Stepwise mutation of a minibinder against fructose PTS transporter subunit IIA

The target was fructose PTS transporter subunit IIA from Bacilli.

Target sequence: MEDTINLKTIINKDLMIIKSDANSKEAILEDLCSLLKNKQYIEDQQQFLEDIYLRESEGITGIGDGIAIPHGKSGSVGETTVAIATLKNKIAWETLDEEPVEVVILFAVKDTDATTTHIILLQKVATLLARESFINAIKQINNKEELYDLIINA

Starting binder sequence: NEEEEKEKLREELIKLLREAEIKFPLDSEYFDRRYEELMEEIRNAKSIESLIRLADESFNYLLGVLGEILKRRKERQ

Structure prediction before any mutation:
Amino acid sequence: MEDTINLKTIINKDLMIIKSDANSKEAILEDLCSLLKNKQYIEDQQQFLEDIYLRESEGITGIGDGIAIPHGKSGSVGETTVAIATLKNKIAWETLDEEPVEVVILFAVKDTDATTTHIILLQKVATLLARESFINAIKQINNKEELYDLIINA
Amino acid sequence: NEEEEKEKLREELIKLLREAEIKFPLDSEYFDRRYEELMEEIRNAKSIESLIRLADESFNYLLGVLGEILKRRKERQ
């Protein structure tokens, strides 16, 4: 099967917040959702945030090593995408290793995708995160261009 | 047609979970059991709504697998 769903075609510098000043899980989720709305990837920020919190209540999204992968699936999402933030200061988050979070990778999933798009994207992100050098590099980037280049060249 | 869409989704989920097992090998009785339970539910699901829910559960399964990989790497440090 040809890989027509590709992280490299989904990744968008306009959906990145680098060295965010957010100091809480709630603040960074609101900032990422606001970014998605301002770039017209979602129509209803409140509806999408509510779905994210529902899914946060159903399982742990802080996978460890400073990484959280929250997600929402909503009719408000126009096209499945990924928004990425790095944080100046680590923040509290429910995580599998009980450590705080400094990188947030938010999956915005279109509700009408009775498909596996988000699973395919997660597998591609997981392939990168399984490499210690990639995790170390993402924690050290200073701007959107560096993060974009890191993902595209990985 | 809904029946065709359902079977396409079932086949895609099975394929992606098999690929994930190959790409992210993990020596774990817990995750092996979760994999087999999930595959069995996907094979036996009777509605597209069930398969859509199982897609969401497959996503969460992969998050767990990735988390265990990161944990084991940290323990080796």

All structures and binding effects described here were model predictions, and experiments might show otherwise.

Step 1 introduced p.Leu13Ile and p.Lys23Leu into helix 1 of the starting binder, which served as the reference until a better design replaced it. Leu13 had rested against target Thr116, and Lys23 had grazed target Gln123. Predicted binding was unchanged, and the reference was kept. Both new residues made only marginal contact with those partners, suggesting that close packing at position 13 was dispensable.

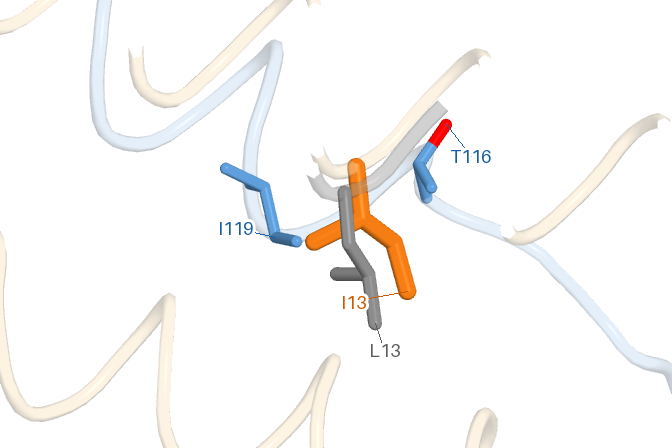
Binder mutation p.Leu13Ile, with the old side chain in gray, the new one in orange, and target Thr116 and Ile119 in blue. Each close-up shows one of several predicted models, with close polar atoms joined by dashes; only those that persist from model to model count as bonds in the text.

Step 2 tested p.Leu62Pro in helix 3, where the leucine had lain against target Leu122 and Gln123. The modelled interface deteriorated sharply. Pro62 scarcely reached target Leu122, and salt bridges from binder Asp56 to target Lys73 and from binder Arg73 to target Asp65 disappeared. Proline lacks a backbone amide hydrogen and probably disturbed the helix as well as reducing packing.

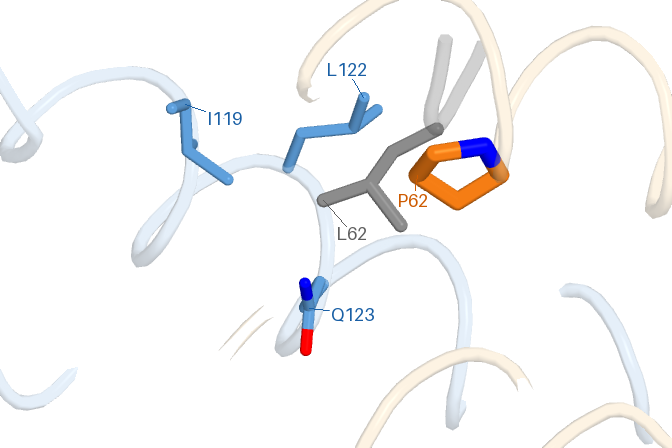
Binder mutation p.Leu62Pro with target Ile119, Leu122 and Gln123.

Step 3 combined p.Ser58Arg and p.Leu70Thr in helix 3. Ser58 had brushed target Ile119, while Leu70 had nestled against target Ile63 and Ile135. The variant was a much poorer predicted binder. Arg58 met target Ile119 and hydrogen-bonded to target Gln123, but Thr70 left the isoleucines for target Gly64 and Asp65. Lost hydrophobic contact was a plausible cause, although the bulky arginine may have contributed.

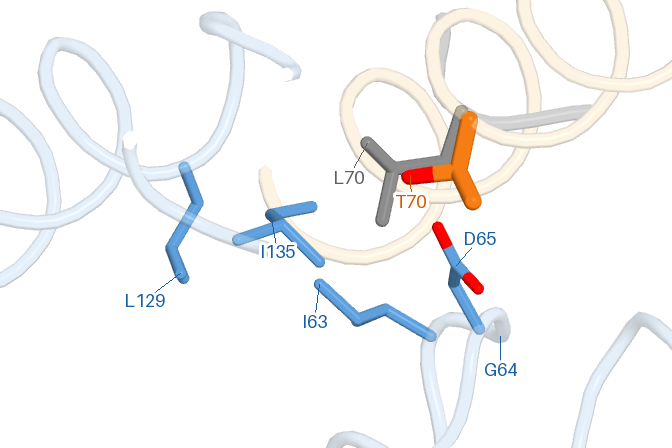
Binder mutation p.Leu70Thr with target Ile63, Gly64, Asp65 and Ile135.

Step 4 paired p.Phe24Ser with p.Leu70Ser, replacing a loop phenylalanine that had covered target Ala126 and Thr127 and the leucine beside target Ile63 and Ile135. Predicted binding was greatly reduced. Ser24 had no lasting partner on the target, and Ser70 hydrogen-bonded to target Asp65. That bond apparently could not offset the removal of nonpolar surface at both sites.

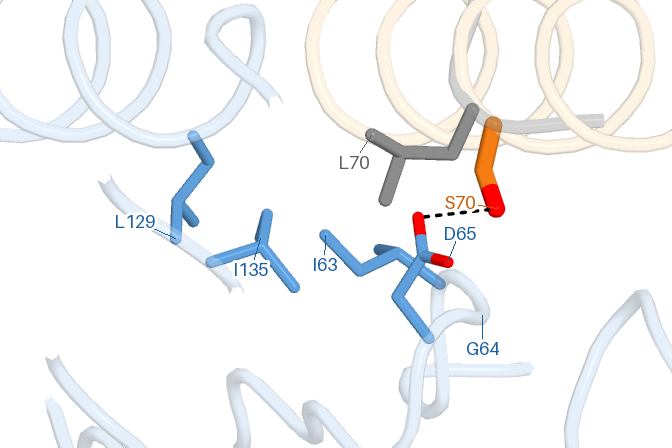
Binder mutation p.Leu70Ser with target Ile63, Asp65 and Ile135.

Step 5 made p.Phe24Lys and p.Arg73Gln. Phe24 had lain over target Ala126 and Thr127. Arg73, in helix 3, had formed a salt bridge with target Asp65, bonded to the backbone of target Leu129 and Ala130, and touched target Glu132. Predicted binding was essentially unchanged, and neither mutation was retained. Lys24 disengaged and Gln73 kept only the Ala130 bond. Binder Ile22 now contacted target Ala126, perhaps compensating for the missing ring.

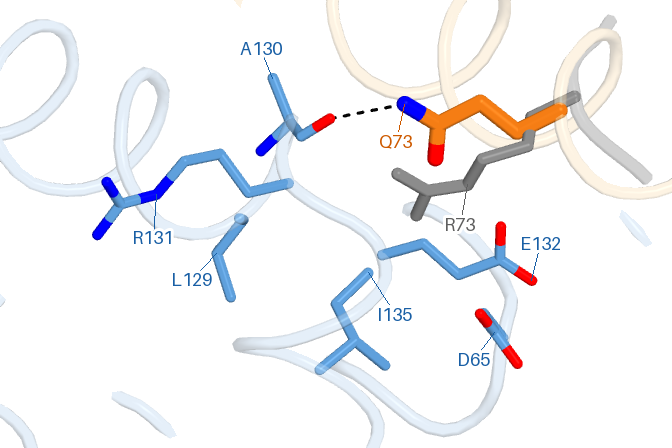
Binder mutation p.Arg73Gln with target Asp65, Leu129, Ala130 and Glu132.

Step 6 tested p.Phe59Gln in helix 3, where the ring had sat among target His71, Phe107, His118, Ile119 and Leu122. The variant was neither a better nor a poorer predicted binder and was set aside. Gln59 stayed against target His118 and Ile119 and hydrogen-bonded to target Lys73, His118 and the Ala114 backbone. The site was partly polar, so these bonds may have substituted for aromatic packing.

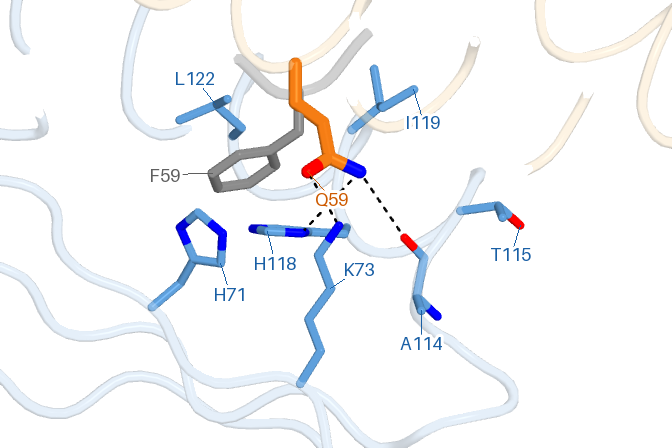
Binder mutation p.Phe59Gln with target Lys73, Ala114, His118 and Ile119.

Step 7 combined p.Glu5Ile, at a helix 1 position that had skimmed target Ala114, with p.Phe24Asn, which removed the ring over target Ala126 and Thr127. Predicted binding was reduced. Ile5 remained peripheral, Asn24 made no persistent target contact, and binder Leu62 parted from target Leu122. Similar losses had been tolerated in step 5, so they did not fully explain the result.

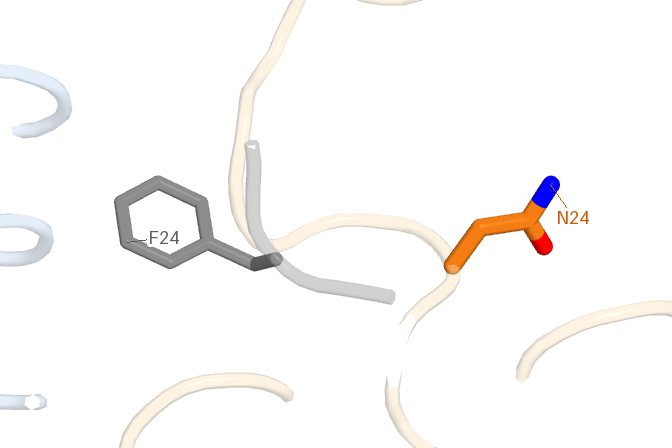
Binder mutation p.Phe24Asn, with the old binder overlaid on the new pose and no target residue near enough to draw.

Step 8 introduced p.Phe59Ala and p.Leu66Val in helix 3. Phe59 had filled the site around target His71, Phe107 and His118, and Leu66 had contacted target Ile63, Ala126 and Leu129. The modelled interface deteriorated. Ala59 only grazed the target, and Val66 retained just target Ala126. The shorter side chains probably left gaps, with none of glutamine's hydrogen bonds in return, but their effects could not be separated.

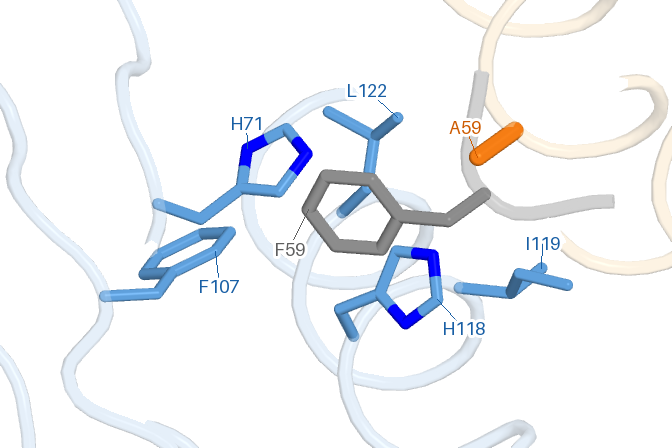
Binder mutation p.Phe59Ala with target His71, Phe107, His118, Ile119 and Leu122.

Step 9 applied p.Leu62Phe to the leucine adjoining target Leu122 and Gln123. Predicted binding stayed about the same, and the leucine was kept. Phe62 preserved both contacts and also reached target Ala126, while binder Asp56 lost its salt bridge to target Lys73. The site seemed to have room for a larger hydrophobic residue without rewarding it.

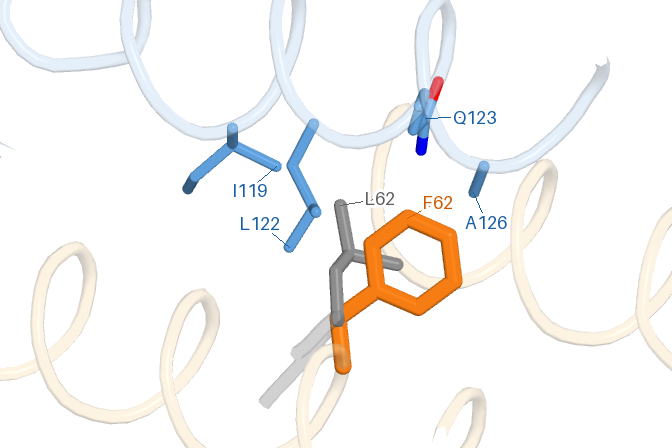
Binder mutation p.Leu62Phe with target Leu122, Gln123 and Ala126.

Step 10 paired p.Leu9Phe in helix 1 with p.Ile52Ser in helix 3. Both original residues had leaned on target Ala114. The variant was a better predicted binder and became the reference. Phe9 spanned target Ala114 and Thr116, and Ser52 hydrogen-bonded to target Lys73. Binder Glu12 and Ile48 also gained contact with target Thr116 and Asp113, respectively. Broader coverage of this target loop and the new polar bond may both have helped, though neither mutation was made alone.

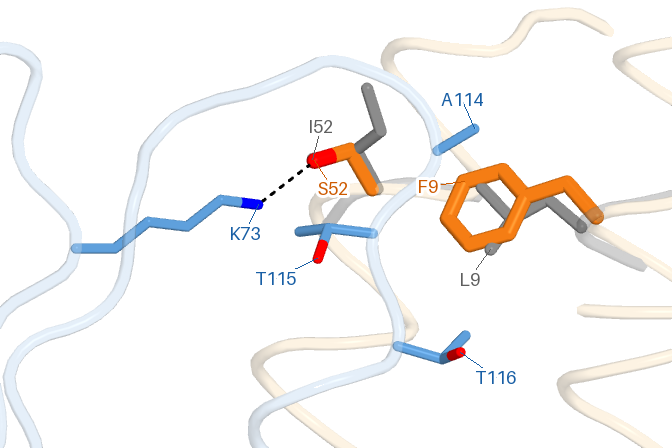
Binder mutations p.Leu9Phe and p.Ile52Ser with target Lys73, Ala114, Thr115 and Thr116.

Step 11 added p.Leu16Phe and p.Phe59Val to the new reference. Leu16, in helix 1, had touched target Thr116, Ile119 and Ile120, with a backbone hydrogen bond to target Gln123. Phe59 had contacted target His71, Phe107, His118 and Leu122. Predicted binding was severely reduced. Phe16 met only target Ile119 and Gln123, Val59 met only target Leu122, and binder Phe9 shifted to target Thr115. Extra bulk at one site and a cavity at the other may have altered how the helices sat.

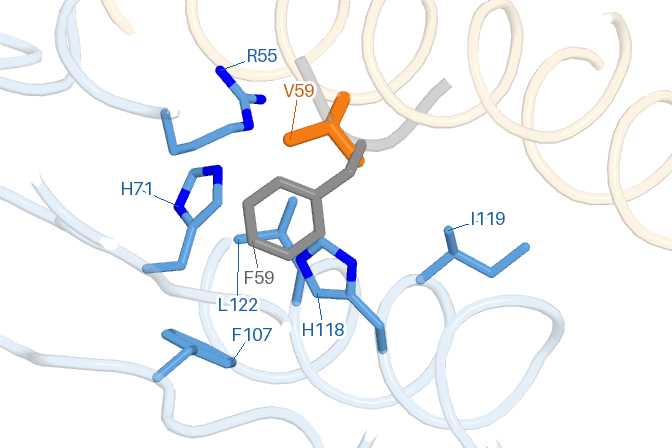
Binder mutation p.Phe59Val with target His71, Phe107, His118 and Leu122.

Step 12 tested p.Arg73Ser. In this reference, the arginine had bonded to the backbone of target Ala130 and lain against target Glu132. Predicted binding was unchanged, and the mutation was not adopted. Ser73 did not consistently reach the target, implying that the arginine's contacts added little.

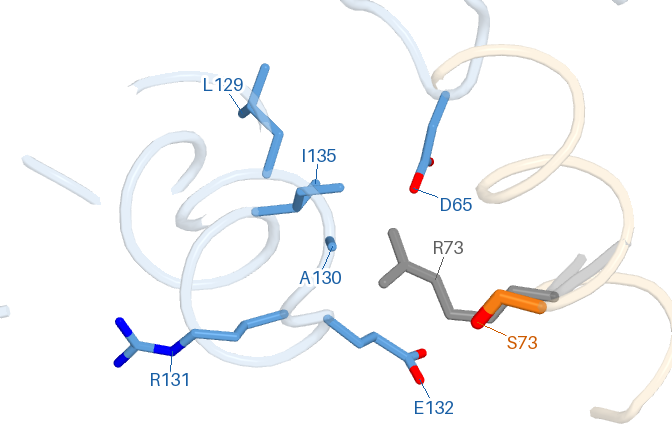
Binder mutation p.Arg73Ser with target Asp65, Ala130 and Glu132.

Step 13 made p.Gln77Ser at the binder's C terminus, where glutamine had hydrogen-bonded to target Glu132. The modelled interface neither improved nor deteriorated, so the reference stood. Ser77 lost the bond, which probably mattered little at a chain end where water could compete for it.

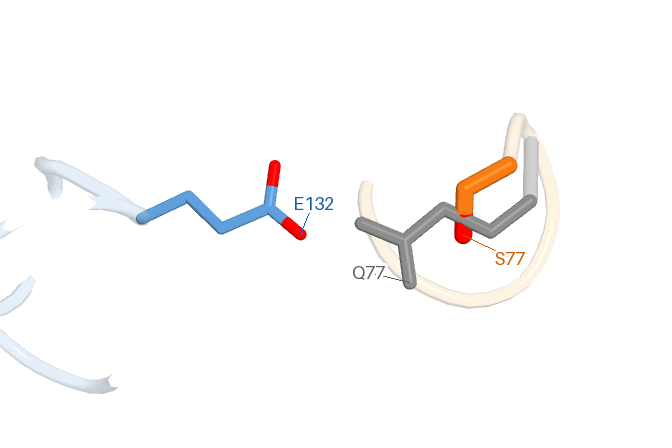
Binder mutation p.Gln77Ser with target Glu132.

Step 14 combined p.Phe24Leu and p.Leu70Ile. The phenylalanine had covered target Ala126 and Thr127, and the leucine target Ile63 and Ile135. The result was a poorer predicted binder. Leu24 fell out of contact, whereas Ile70 kept both isoleucines and added target Gly64. Binder Asp56 also lost its salt bridge with target Arg55. Either the missing ring or the beta-branched isoleucine, which suits helices less well than leucine, could have been responsible.

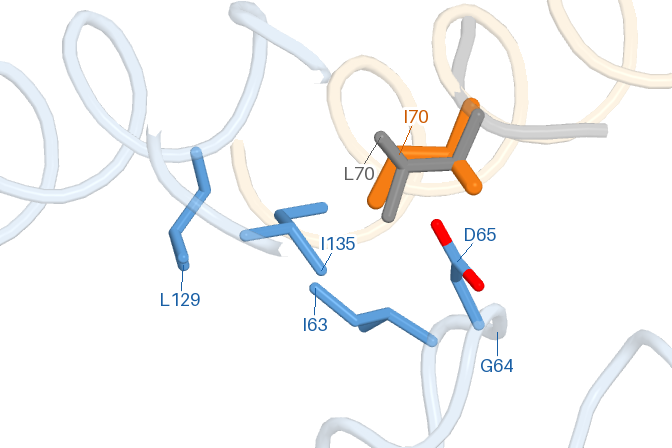
Binder mutation p.Leu70Ile with target Ile63, Gly64 and Ile135.

Step 15 introduced p.Ser52Pro and p.Leu70Met, replacing the serine bonded to target Lys73 and the leucine against target Ile63 and Ile135. Predicted binding was reduced. Met70 held the same partners, while Pro52 gave up the hydrogen bond and touched target Asp113 in place of binder Ile48. A helical proline seemed the likelier cause, although methionine could not be excluded.

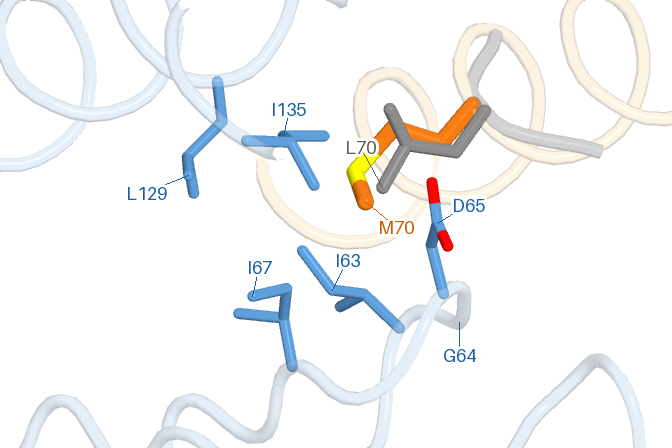
Binder mutation p.Leu70Met with target Ile63, Ile67, Leu129 and Ile135.

Step 16 tested p.Asn60Glu in helix 3, where asparagine had hydrogen-bonded to target His71. The modelled interface improved, and this variant became the reference. Glu60 kept that bond, fitted against target Arg55 and His71, and formed a salt bridge with Arg55, which binder Asp56 relinquished. Binder Ser52 switched its bond from target Lys73 to the target Ala114 backbone. A longer, negatively charged side chain probably suited this basic part of the target.

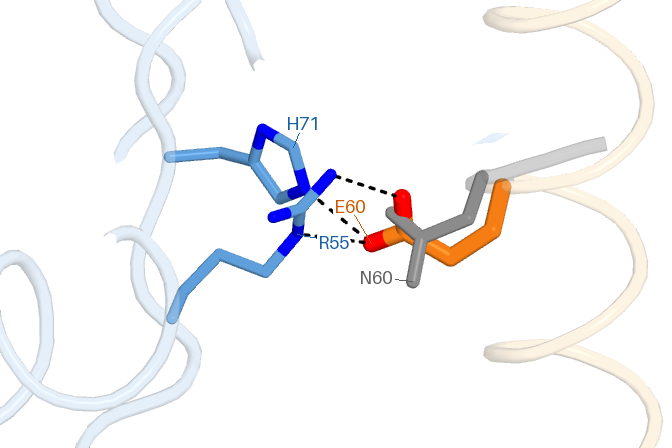
Binder mutation p.Asn60Glu with target Arg55 and His71.

Step 17 made p.Phe9Ile, exchanging a ring that now extended across target Ala114, Thr115 and Thr116. The variant was a poorer predicted binder. Ile9 reached only target Ala114, and binder Ser52 returned to target Lys73. This isolated mutation supported a role for Phe9, most likely through its wider coverage of the loop.

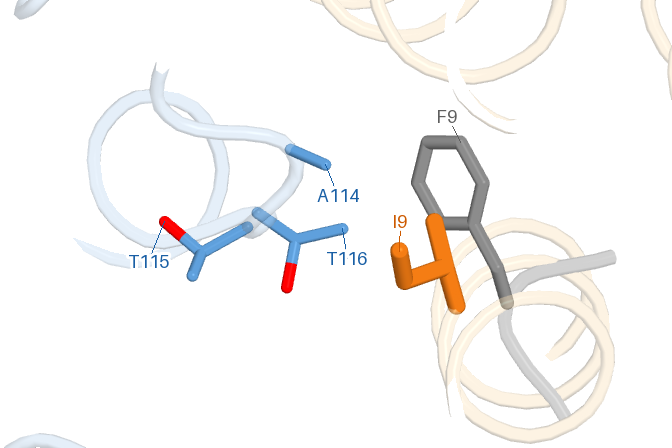
Binder mutation p.Phe9Ile with target Ala114, Thr115 and Thr116.

Step 18 paired p.Lys15Arg with p.Arg73Met. Lys15, in helix 1, had lacked a regular target partner, while Arg73 had engaged target Glu132 and the backbone of target Leu129 and Ala130. Predicted binding was unchanged, and the reference was kept. Arg15 remained unengaged, and Met73 lay along target Ala130, Arg131 and Glu132. Position 73 again appeared tolerant of very different chemistry.

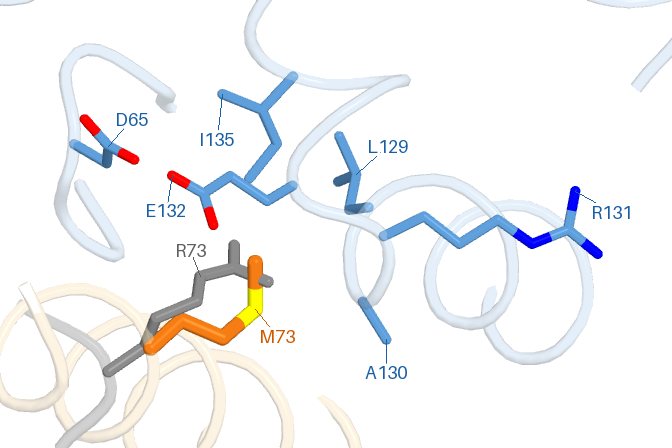
Binder mutation p.Arg73Met with target Ala130, Arg131 and Glu132.

Step 19 combined p.Lys15Arg, at the same unengaged lysine, with p.Ser58Val, at the serine that had brushed target Ile119. The variant was an equivalent predicted binder and was not retained. Arg15 formed a salt bridge with target Glu2 and Val58 settled against target Ile119, but binder Glu12 lost its hydrogen bond to target Thr116. The gains may have been small or offset by that loss.

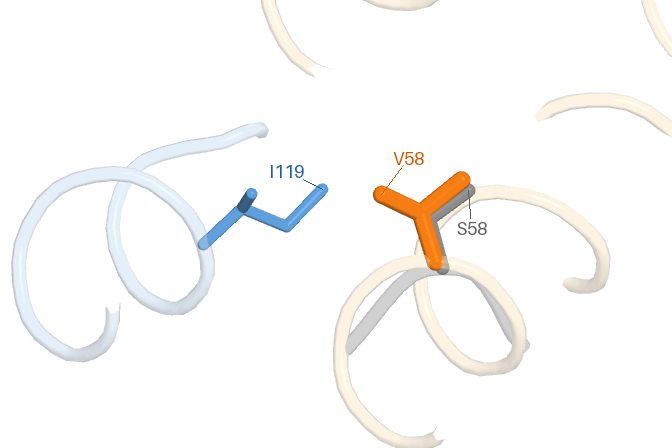
Binder mutation p.Ser58Val with target Ile119.

The best design was the reference from step 16, carrying p.Leu9Phe, p.Ile52Ser and p.Asn60Glu. It was a better predicted binder than the starting design, and its interface was modelled with confidence.

Final binder sequence: NEEEEKEKFREELIKLLREAEIKFPLDSEYFDRRYEELMEEIRNAKSIESLSRLADESFEYLLGVLGEILKRRKERQ

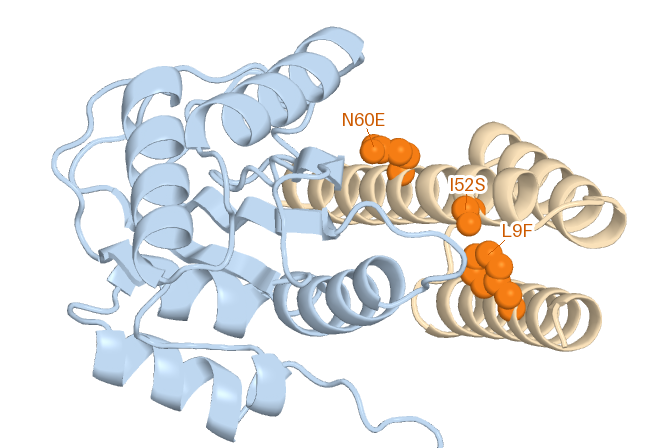
The whole final complex, with the target in pale blue, the binder in pale orange, and side chains differing from the start as orange spheres.

Taken together, the predictions favored an aromatic residue at binder position 9, across the target loop from Ala114 to Thr116, and glutamate at binder position 60, beside target Arg55 and His71. Single mutations supported both choices, whereas the benefit of binder Ser52 was never isolated. Binder Leu16, Phe59, Leu62, Leu63, Leu66 and Leu70 formed the hydrophobic body of the modelled interface, facing target residues such as Ile63, Ile119, Leu122 and Ile135. Position 59 accepted phenylalanine or a hydrogen-bonding glutamine, and position 62 accepted leucine or phenylalanine. Binder positions 15, 73 and 77 tolerated every substitution tried.

The predictions disfavored proline in helix 3, most clearly at position 62. With the caution that the evidence came from paired mutations, they also argued against short side chains at binder positions 59 and 66, extra bulk at 16, and any tested replacement of Leu70. They generally favored keeping binder Phe24 over target Ala126 and Thr127, although one variant lost it without a predicted cost.